Scientist: The target is an MmcQ/YjbR family DNA-binding protein from Bacillota.

Target sequence: MEKSMIAQRIATFKAFGETFKGAKVYFRDDWEVFYFDLQGKMFGMMSDQAGEDAIITLKNLPEKNEELREMYKDIVIPGYYANKTHWNSIKLSSPEVSDEEIKQMITISYQLVYQKLTKKQKAEVDGE

Starting minibinder sequence: MKKKEKEIEALEAIIEVLDKMLDAVERLADKSGGSSEKLDEILEKLFQPAVKTYKRLERVKKQ

Folding the sequences together gives this model.
């Protein structure tokens, strides 16, 4: 995949992450990644620079993470920068995982973090 | 063994330890029926060195 197309993916997923209620996506200078924030909790991390090593790291159920790694060998890998049981990284340079599939994975990651919020935090998120 | 390879091995060993600590904290948060502020602070404090160690590993591999 060309660098410009990878850059388009990064912009697309940053924008998509910002569409969720209560979600913010911003560059963390200290971590050098785009940080997907819900009520101060991480629901994703994404490379800011387009390149062959660009990844998005997302939370999923451990069993689902294993299934995705088997389905997309060497493209979906145990989470970089995060816990390998609860997080996977997806290589953005590969077209094998479609934009729609990655958006579904972002949605799942958001939902898993949302489910762990307190009732007060959920009410704050729902009011947005 | 080359100096570069020894550094990579050390960084990978640090990552392995951090991964185990992160997994333990995530499991504790799940058992408590959600996260607490204290557990969230611990996760943040563990993610910080994990991200930095991975970033250092990436740089060493490119040298």
């Amino acid at each position: 995949m060309e660098k410009s197309m990878i850059a388009q993916r990064i912009a697309t997923f940053k924008a998509f992450g910002e569409t969720f209620k209560g979600a913010k996506v911003y560059f963390r200078d200290d971590w050098e990644v785009f940080y997907f924030d819900l009520q101060g909790k991480m629901f994703g991390m994404m490379s800011d620079q387009a390149g062959e090593d660009a990844i998005i790291t997302l939370k999923n159920l451990p069993e689902k993470n294993e299934e995705l790694r088997e389905m997309y060998k060497d493209i979906v890998i145990p989470g970089y920068y995060a816990n390998k049981t609860h997080w996977n990284s997806i290589k953005l340079s590969s077209p094998e995982v479609s934009d729609e599939e990655i958006k579904q994975m972002i949605t799942i990651s958001y939902q898993l973090v949302y489910q762990k919020l307190t009732k007060k935090q959920k009410a704050e998120v729902d009011g947005e | 063994m080359k100096k570069k390879e020894k550094e990579i091995e050390a960084l990978e060993a640090i990552i392995e330890v951090l991964d185990k600590m992160l997994d333990a904290v995530e499991r504790l948060a799940d058992k408590s029926g959600g996260s607490s502020e204290k557990l969230d602070e611990i996760l943040e404090k563990l993610f910080q060195p994990a991200v930095k160690t991975y970033k250092r590993l990436e740089r060493v591999k490119k040298q």

Colleague: Every structure and binding outcome here is a computed prediction, not an assay measurement.

Scientist: The first round changes the binder's E to W at position 58, where the glutamate hydrogen-bonds to target Y81 and rests against it. Is binding tightened or loosened?

Colleague: Loosened, by the look of the prediction, so the starting design remains the parent. The variant cannot be placed reliably, so blaming the loss of that bond is only a guess.

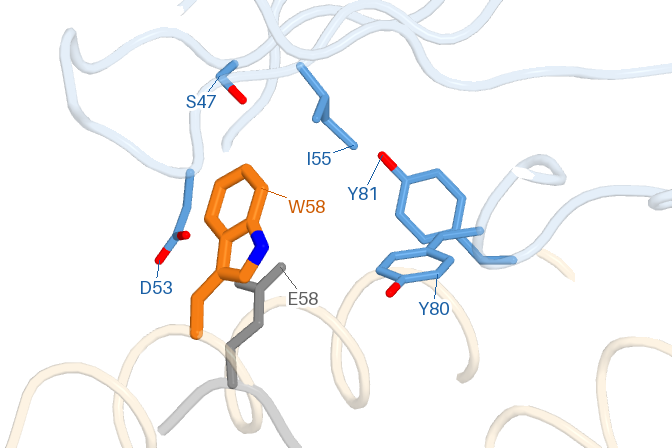
E to W at position 58 near target Y80 and Y81, with the old side chain gray, the new one orange and target residues blue. Dashes in these pictures mark polar contacts in a single prediction; the text goes by what most predictions agree on, which may be fewer bonds.

Scientist: The binder's Q48 touches and hydrogen-bonds to target W31. Is Q to H at position 48 enhancing, neutral or detrimental for affinity?

Colleague: Enhancing, as modelled, and this becomes the parent. Histidine keeps the bond and lies against both target D30 and W31, while binder K52 gains a bond to the target's D30 backbone. A polar ring may fit this loop more snugly.

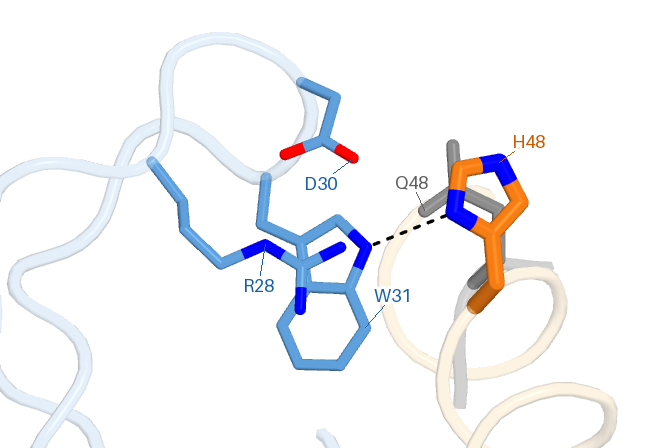
Q to H at position 48, with target D30 and W31.

Scientist: Binder L22 leans on target N83. Up, down or flat: binding after L to K at position 22?

Colleague: Far down, in the prediction. Lysine reaches the backbone of target Y81, but binder D19 loses its hydrogen bonds to target N83 and K84. That network probably matters more than the new bond.

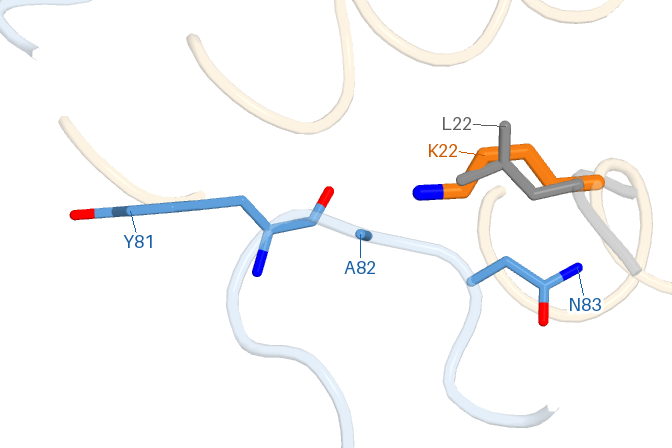
L to K at position 22, with target Y81 and N83.

Scientist: Binder V51 nestles against target W31, M45 and Y81. Could V to F at position 51 boost affinity?

Colleague: No, it is expected to reduce binding. The ring touches target V33 in place of M45, and binder K52 and K55 lose bonds to the target backbone. The extra bulk may displace them.

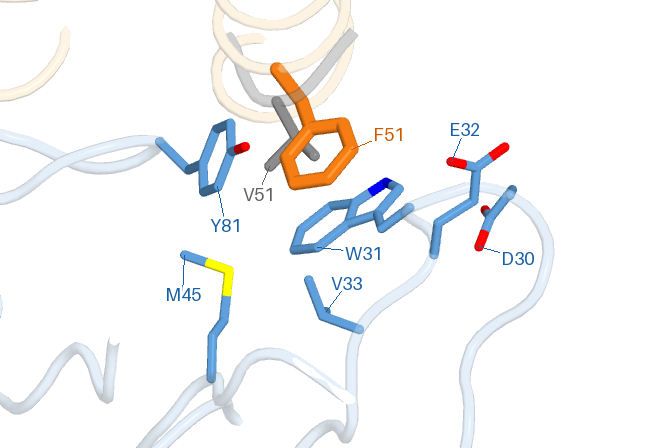
V to F at position 51, with target W31, V33, M45 and Y81.

Scientist: Binder Y54 lies against target Y80 and Y81. Can you tell me whether Y to F at position 54 damages the interface?

Colleague: No, predicted binding holds, though without a gain the parent stays. Phenylalanine meets both tyrosines, suggesting the hydroxyl is dispensable.

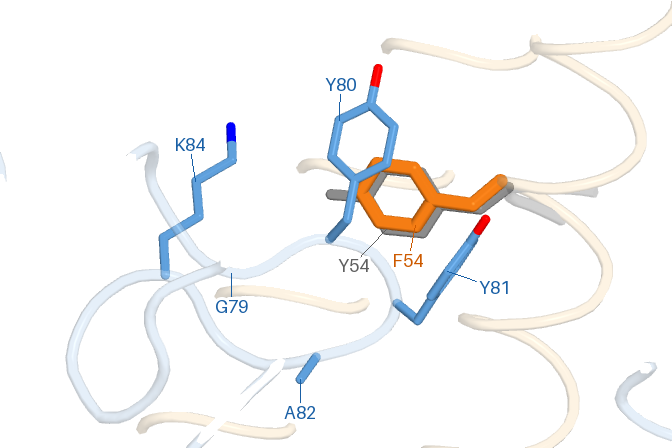
Y to F at position 54, with target Y80 and Y81.

Scientist: How does L to S at position 22, replacing the leucine beside target N83, alter recognition?

Colleague: Modelled recognition is essentially unchanged, and leucine stays. Serine still touches N83, so a large hydrophobic side chain seems unnecessary here.

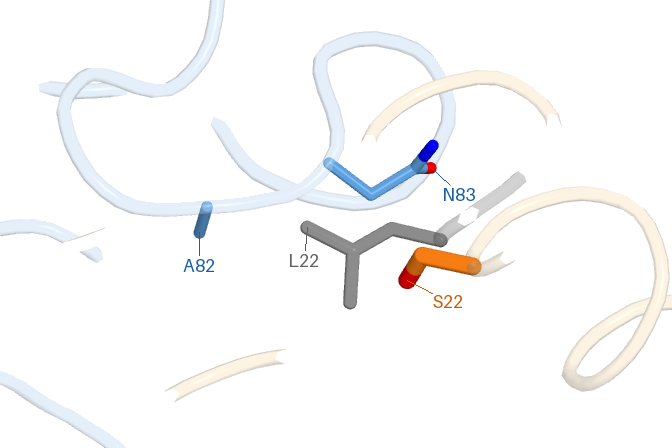
L to S at position 22, with target A82 and N83.

Scientist: Binder K55 hydrogen-bonds to the target's Y81 and E32 backbone. Does K to R at position 55 tighten or loosen binding?

Colleague: Seemingly neither, as computed, so lysine stays. Arginine keeps those bonds and adds one to the target's W31 backbone, perhaps offset by binder E58 packing less against target Y81.

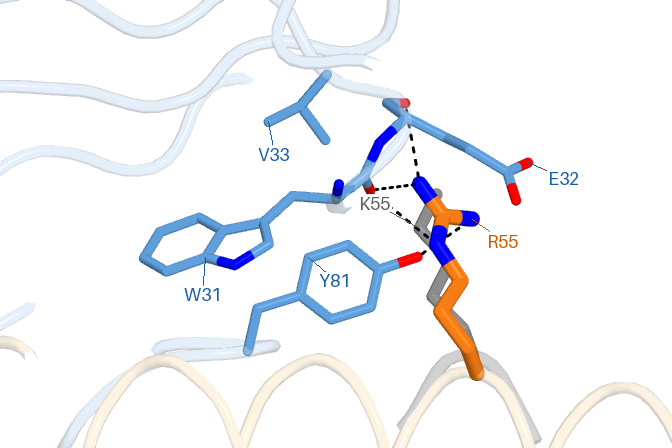
K to R at position 55, with target W31, E32 and Y81.

Scientist: This round pairs E to D at position 26 with E to M at position 58. Binder E26 forms a salt bridge with target K59, touches H86 and bonds to W87; binder E58 bonds to target Y80 and Y81. How would you classify the effect?

Colleague: Detrimental to predicted affinity. The shorter aspartate only grazes the target, and methionine finds no lasting partner. Either loss could be responsible.

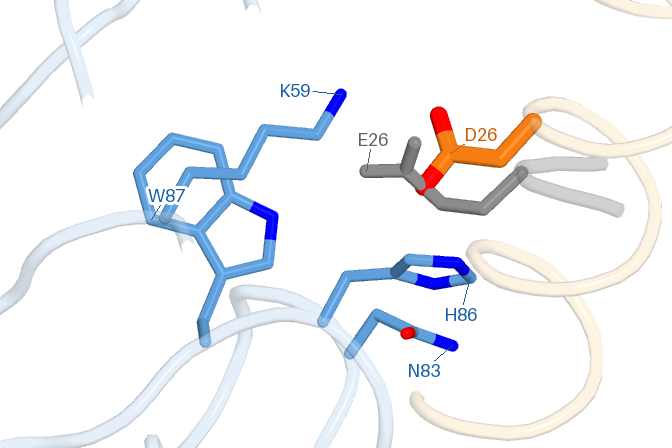
E to D at position 26, with target K59, H86 and W87.

Scientist: Binder H48 bonds to target W31, and binder K52 to the target's D30 backbone. Is binding up, down or flat after H to F at position 48 and K to H at position 52?

Colleague: Sharply down, the prediction says. Phenylalanine still meets target D30 and W31 but cannot make the hydrogen bond, and the new histidine has no stable contact. Both polar losses may contribute.

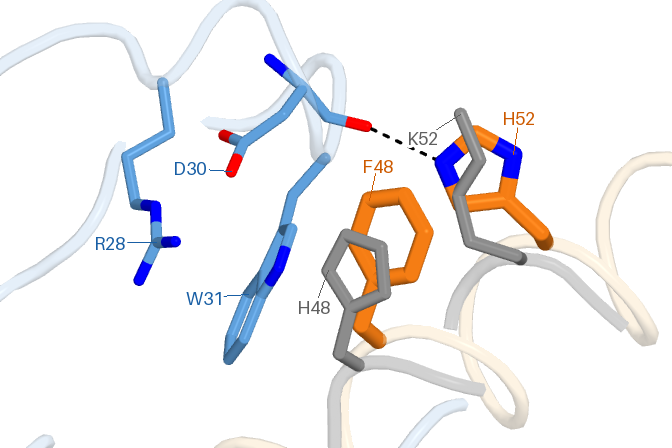
H to F at position 48 and K to H at position 52, with target D30 and W31.

Scientist: Binder F47 sits among target W31, M42, A82 and W87. Could F to M at position 47 strengthen binding?

Colleague: No, computed binding stays about level, and phenylalanine is retained. Methionine keeps all those partners except W87, so another sizeable hydrophobic group apparently serves.

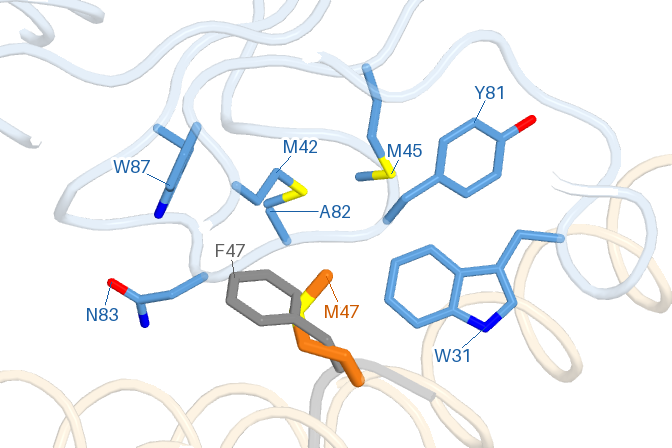
F to M at position 47, with target W31, M42, A82 and W87.

Scientist: Binder D19 hydrogen-bonds to the target's N83 and K84 backbone. Does D to E at position 19 damage the interface?

Colleague: Yes, binding is predicted to suffer. Glutamate forms a salt bridge with target K84 but gives up those hydrogen bonds. With the charge unchanged, the extra length is the likely problem.

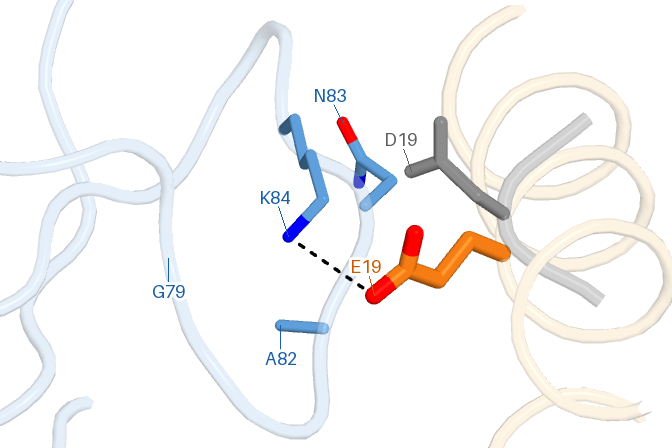
D to E at position 19, with target N83 and K84.

Scientist: Take E to S at position 26, facing target K59, H86 and W87, together with Y to E at position 54, against target Y80 and Y81. What happens to recognition?

Colleague: It worsens greatly in the model. Serine trades the old contacts for a bond to target N83, while glutamate leaves target Y80 and pairs with K84. Binder D19 also loses its bonds to target N83. The new polar contacts seem poor compensation.

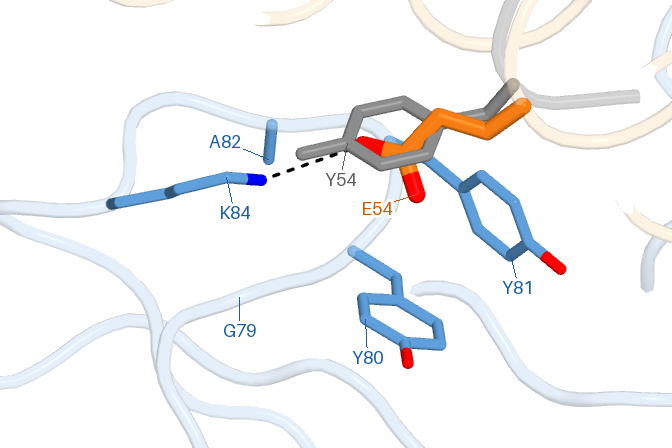
Y to E at position 54, with target Y80, Y81 and K84.

Scientist: Binder A50 just brushes target Y81. With A to I at position 50, is binding tighter or looser?

Colleague: Tighter, going by the prediction, and this is the new parent. Isoleucine only skims target Y81 and A82, so the contacts don't really explain the gain.

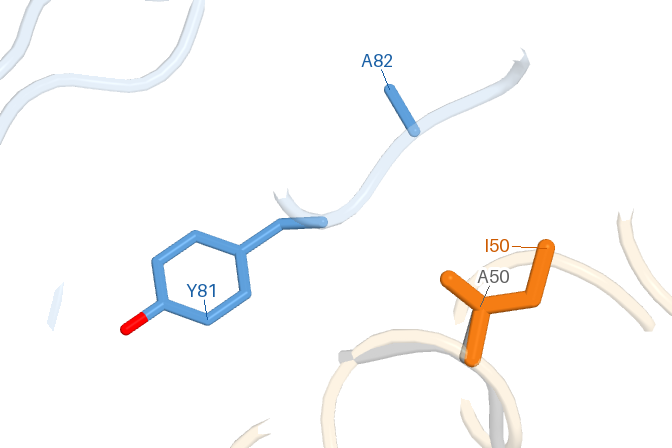
A to I at position 50, with target Y81 and A82.

Scientist: E to K at position 58 replaces the acid bonded to target Y80 and Y81. Enhancing, neutral or detrimental?

Colleague: Detrimental, as modelled. Lysine finds a salt bridge with target D53 but abandons both tyrosines, whose hydroxyls probably prefer a hydrogen-bond acceptor.

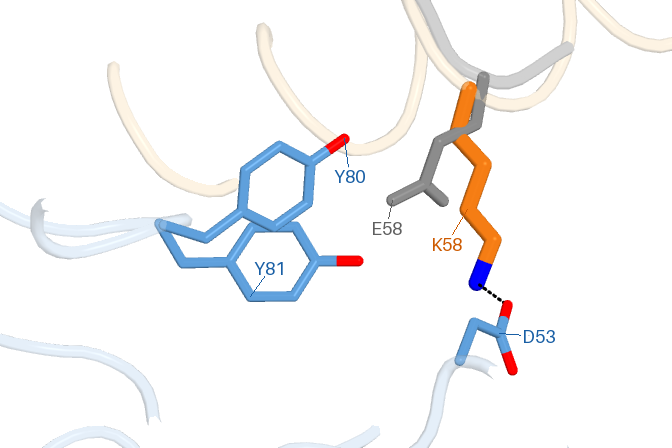
E to K at position 58, with target D53, Y80 and Y81.

Scientist: Now take L to I at position 22, beside target N83, with E to Y at position 26, where glutamate engages target K59, H86 and W87. Up, down or flat?

Colleague: Predicted binding is far up, and both mutations enter the parent. Isoleucine still touches target N83. Tyrosine gives up the salt bridge but spreads across target K59, N83 and H86 and keeps the W87 bond, while binder D23 shifts its bonding from target H86 to N83 and T85. Broader packing may help, though neither mutation is tried alone.

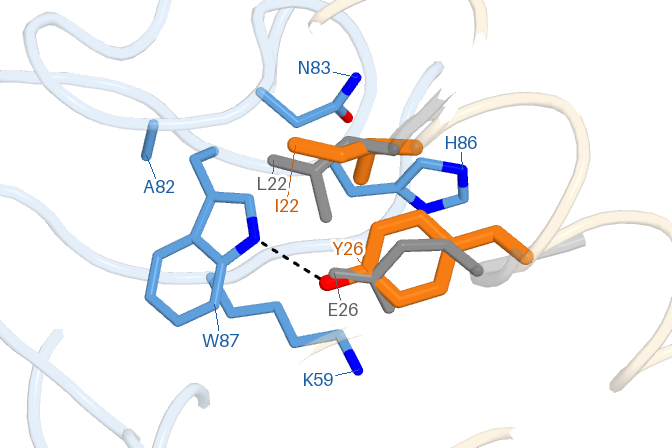
L to I at position 22 and E to Y at position 26, with target K59, N83, H86 and W87.

Scientist: Binder F47 contacts target W31, M42, A82 and W87, and binder K55 bonds to target Y81. Could F to V at position 47 with K to E at position 55 boost affinity?

Colleague: No, expected binding falls steeply, and no trustworthy arrangement emerges. Valine may underfill the hydrophobic patch and glutamate may repel target E32, but both ideas are conjecture.

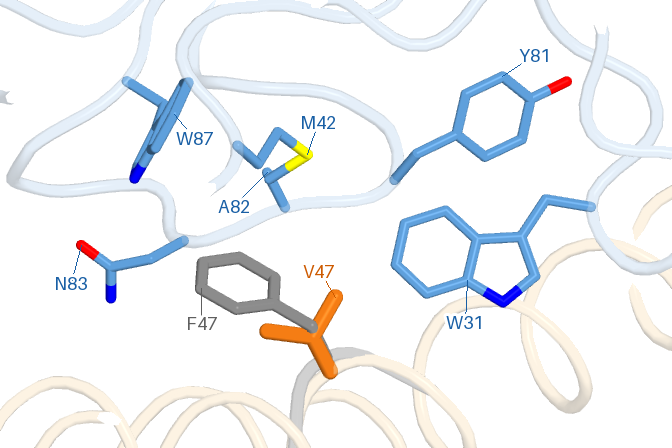
F to V at position 47, laid onto the parent's pose, with target W31, M42, A82 and W87.

Scientist: Binder P49 has no consistent target contact, while binder E58 bonds to target Y80 and Y81. Does P to D at position 49 with E to D at position 58 harm the interface?

Colleague: No, binding is predicted to benefit, and both are carried forward. Binder D49 also lacks a steady partner, D58 keeps the bonds to both tyrosines, and I50 now settles against target A82. Removing proline may steady the helix, or the shorter acid may fit better; this round cannot separate them.

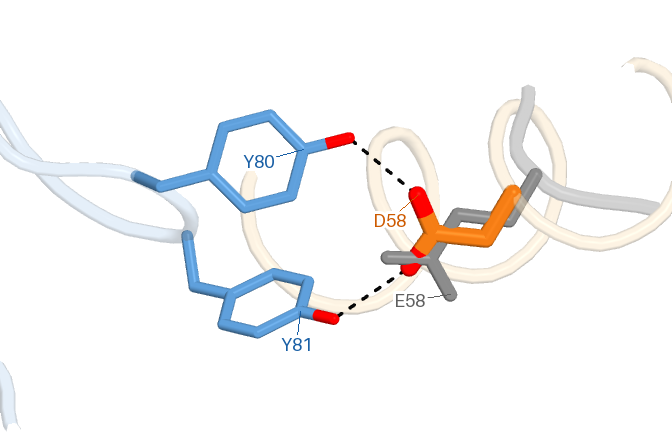
E to D at position 58, with target Y80 and Y81.

Scientist: Binder K61 makes no sustained contact with the target. How does K to R at position 61 affect recognition?

Colleague: Computed recognition is about the same, so the parent stands. Arginine merely grazes target Y80, probably too lightly to matter.

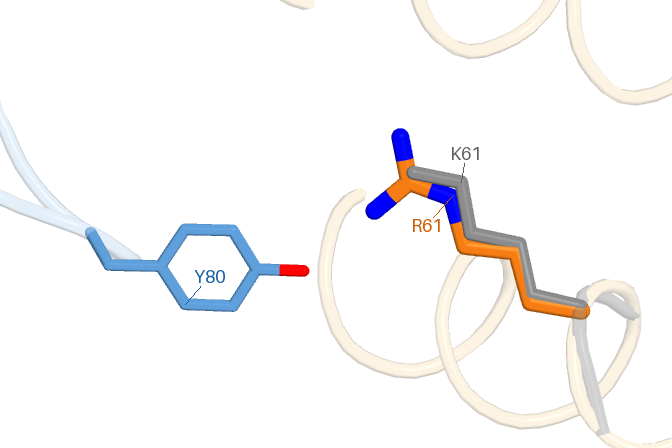
K to R at position 61, with target Y80.

Scientist: Which design comes out best overall?

Colleague: The binder carrying I22, Y26, H48, D49, I50 and D58, which is predicted to bind far better than the starting design, with a confidently modelled interface.

Its sequence is: MKKKEKEIEALEAIIEVLDKMIDAVYRLADKSGGSSEKLDEILEKLFHDIVKTYKRLDRVKKQ

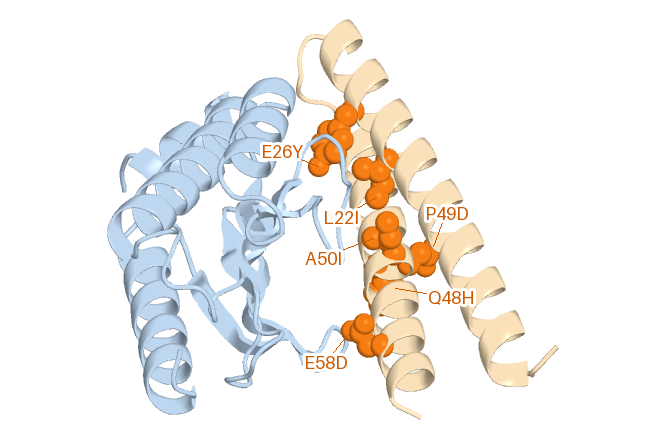
The final complex, with the target pale blue, the binder pale orange and side chains that differ from the start as orange spheres.

Scientist: What does this target want from a binder?

Colleague: On the binder's first helix, the predictions favor a short acid at 19 for target N83 and K84, and tyrosine at 26, alongside isoleucine at 22, for target K59, N83, H86 and W87.

On the second helix, they favor a sizeable hydrophobic group at 47, a hydrogen-bonding ring at 48 and compact valine at 51, all around target W31, with isoleucine at 50 beside target A82. Target Y80 and Y81 suit an aromatic ring at 54 and an acid at 58, while basic side chains at 52 and 55 reach the target's backbone.

They argue against lysine at 22, a longer acid at 19, a bulky ring at 51 and losing the acid at 58. Above all, they disfavor buying a new salt bridge at the cost of established hydrogen bonds.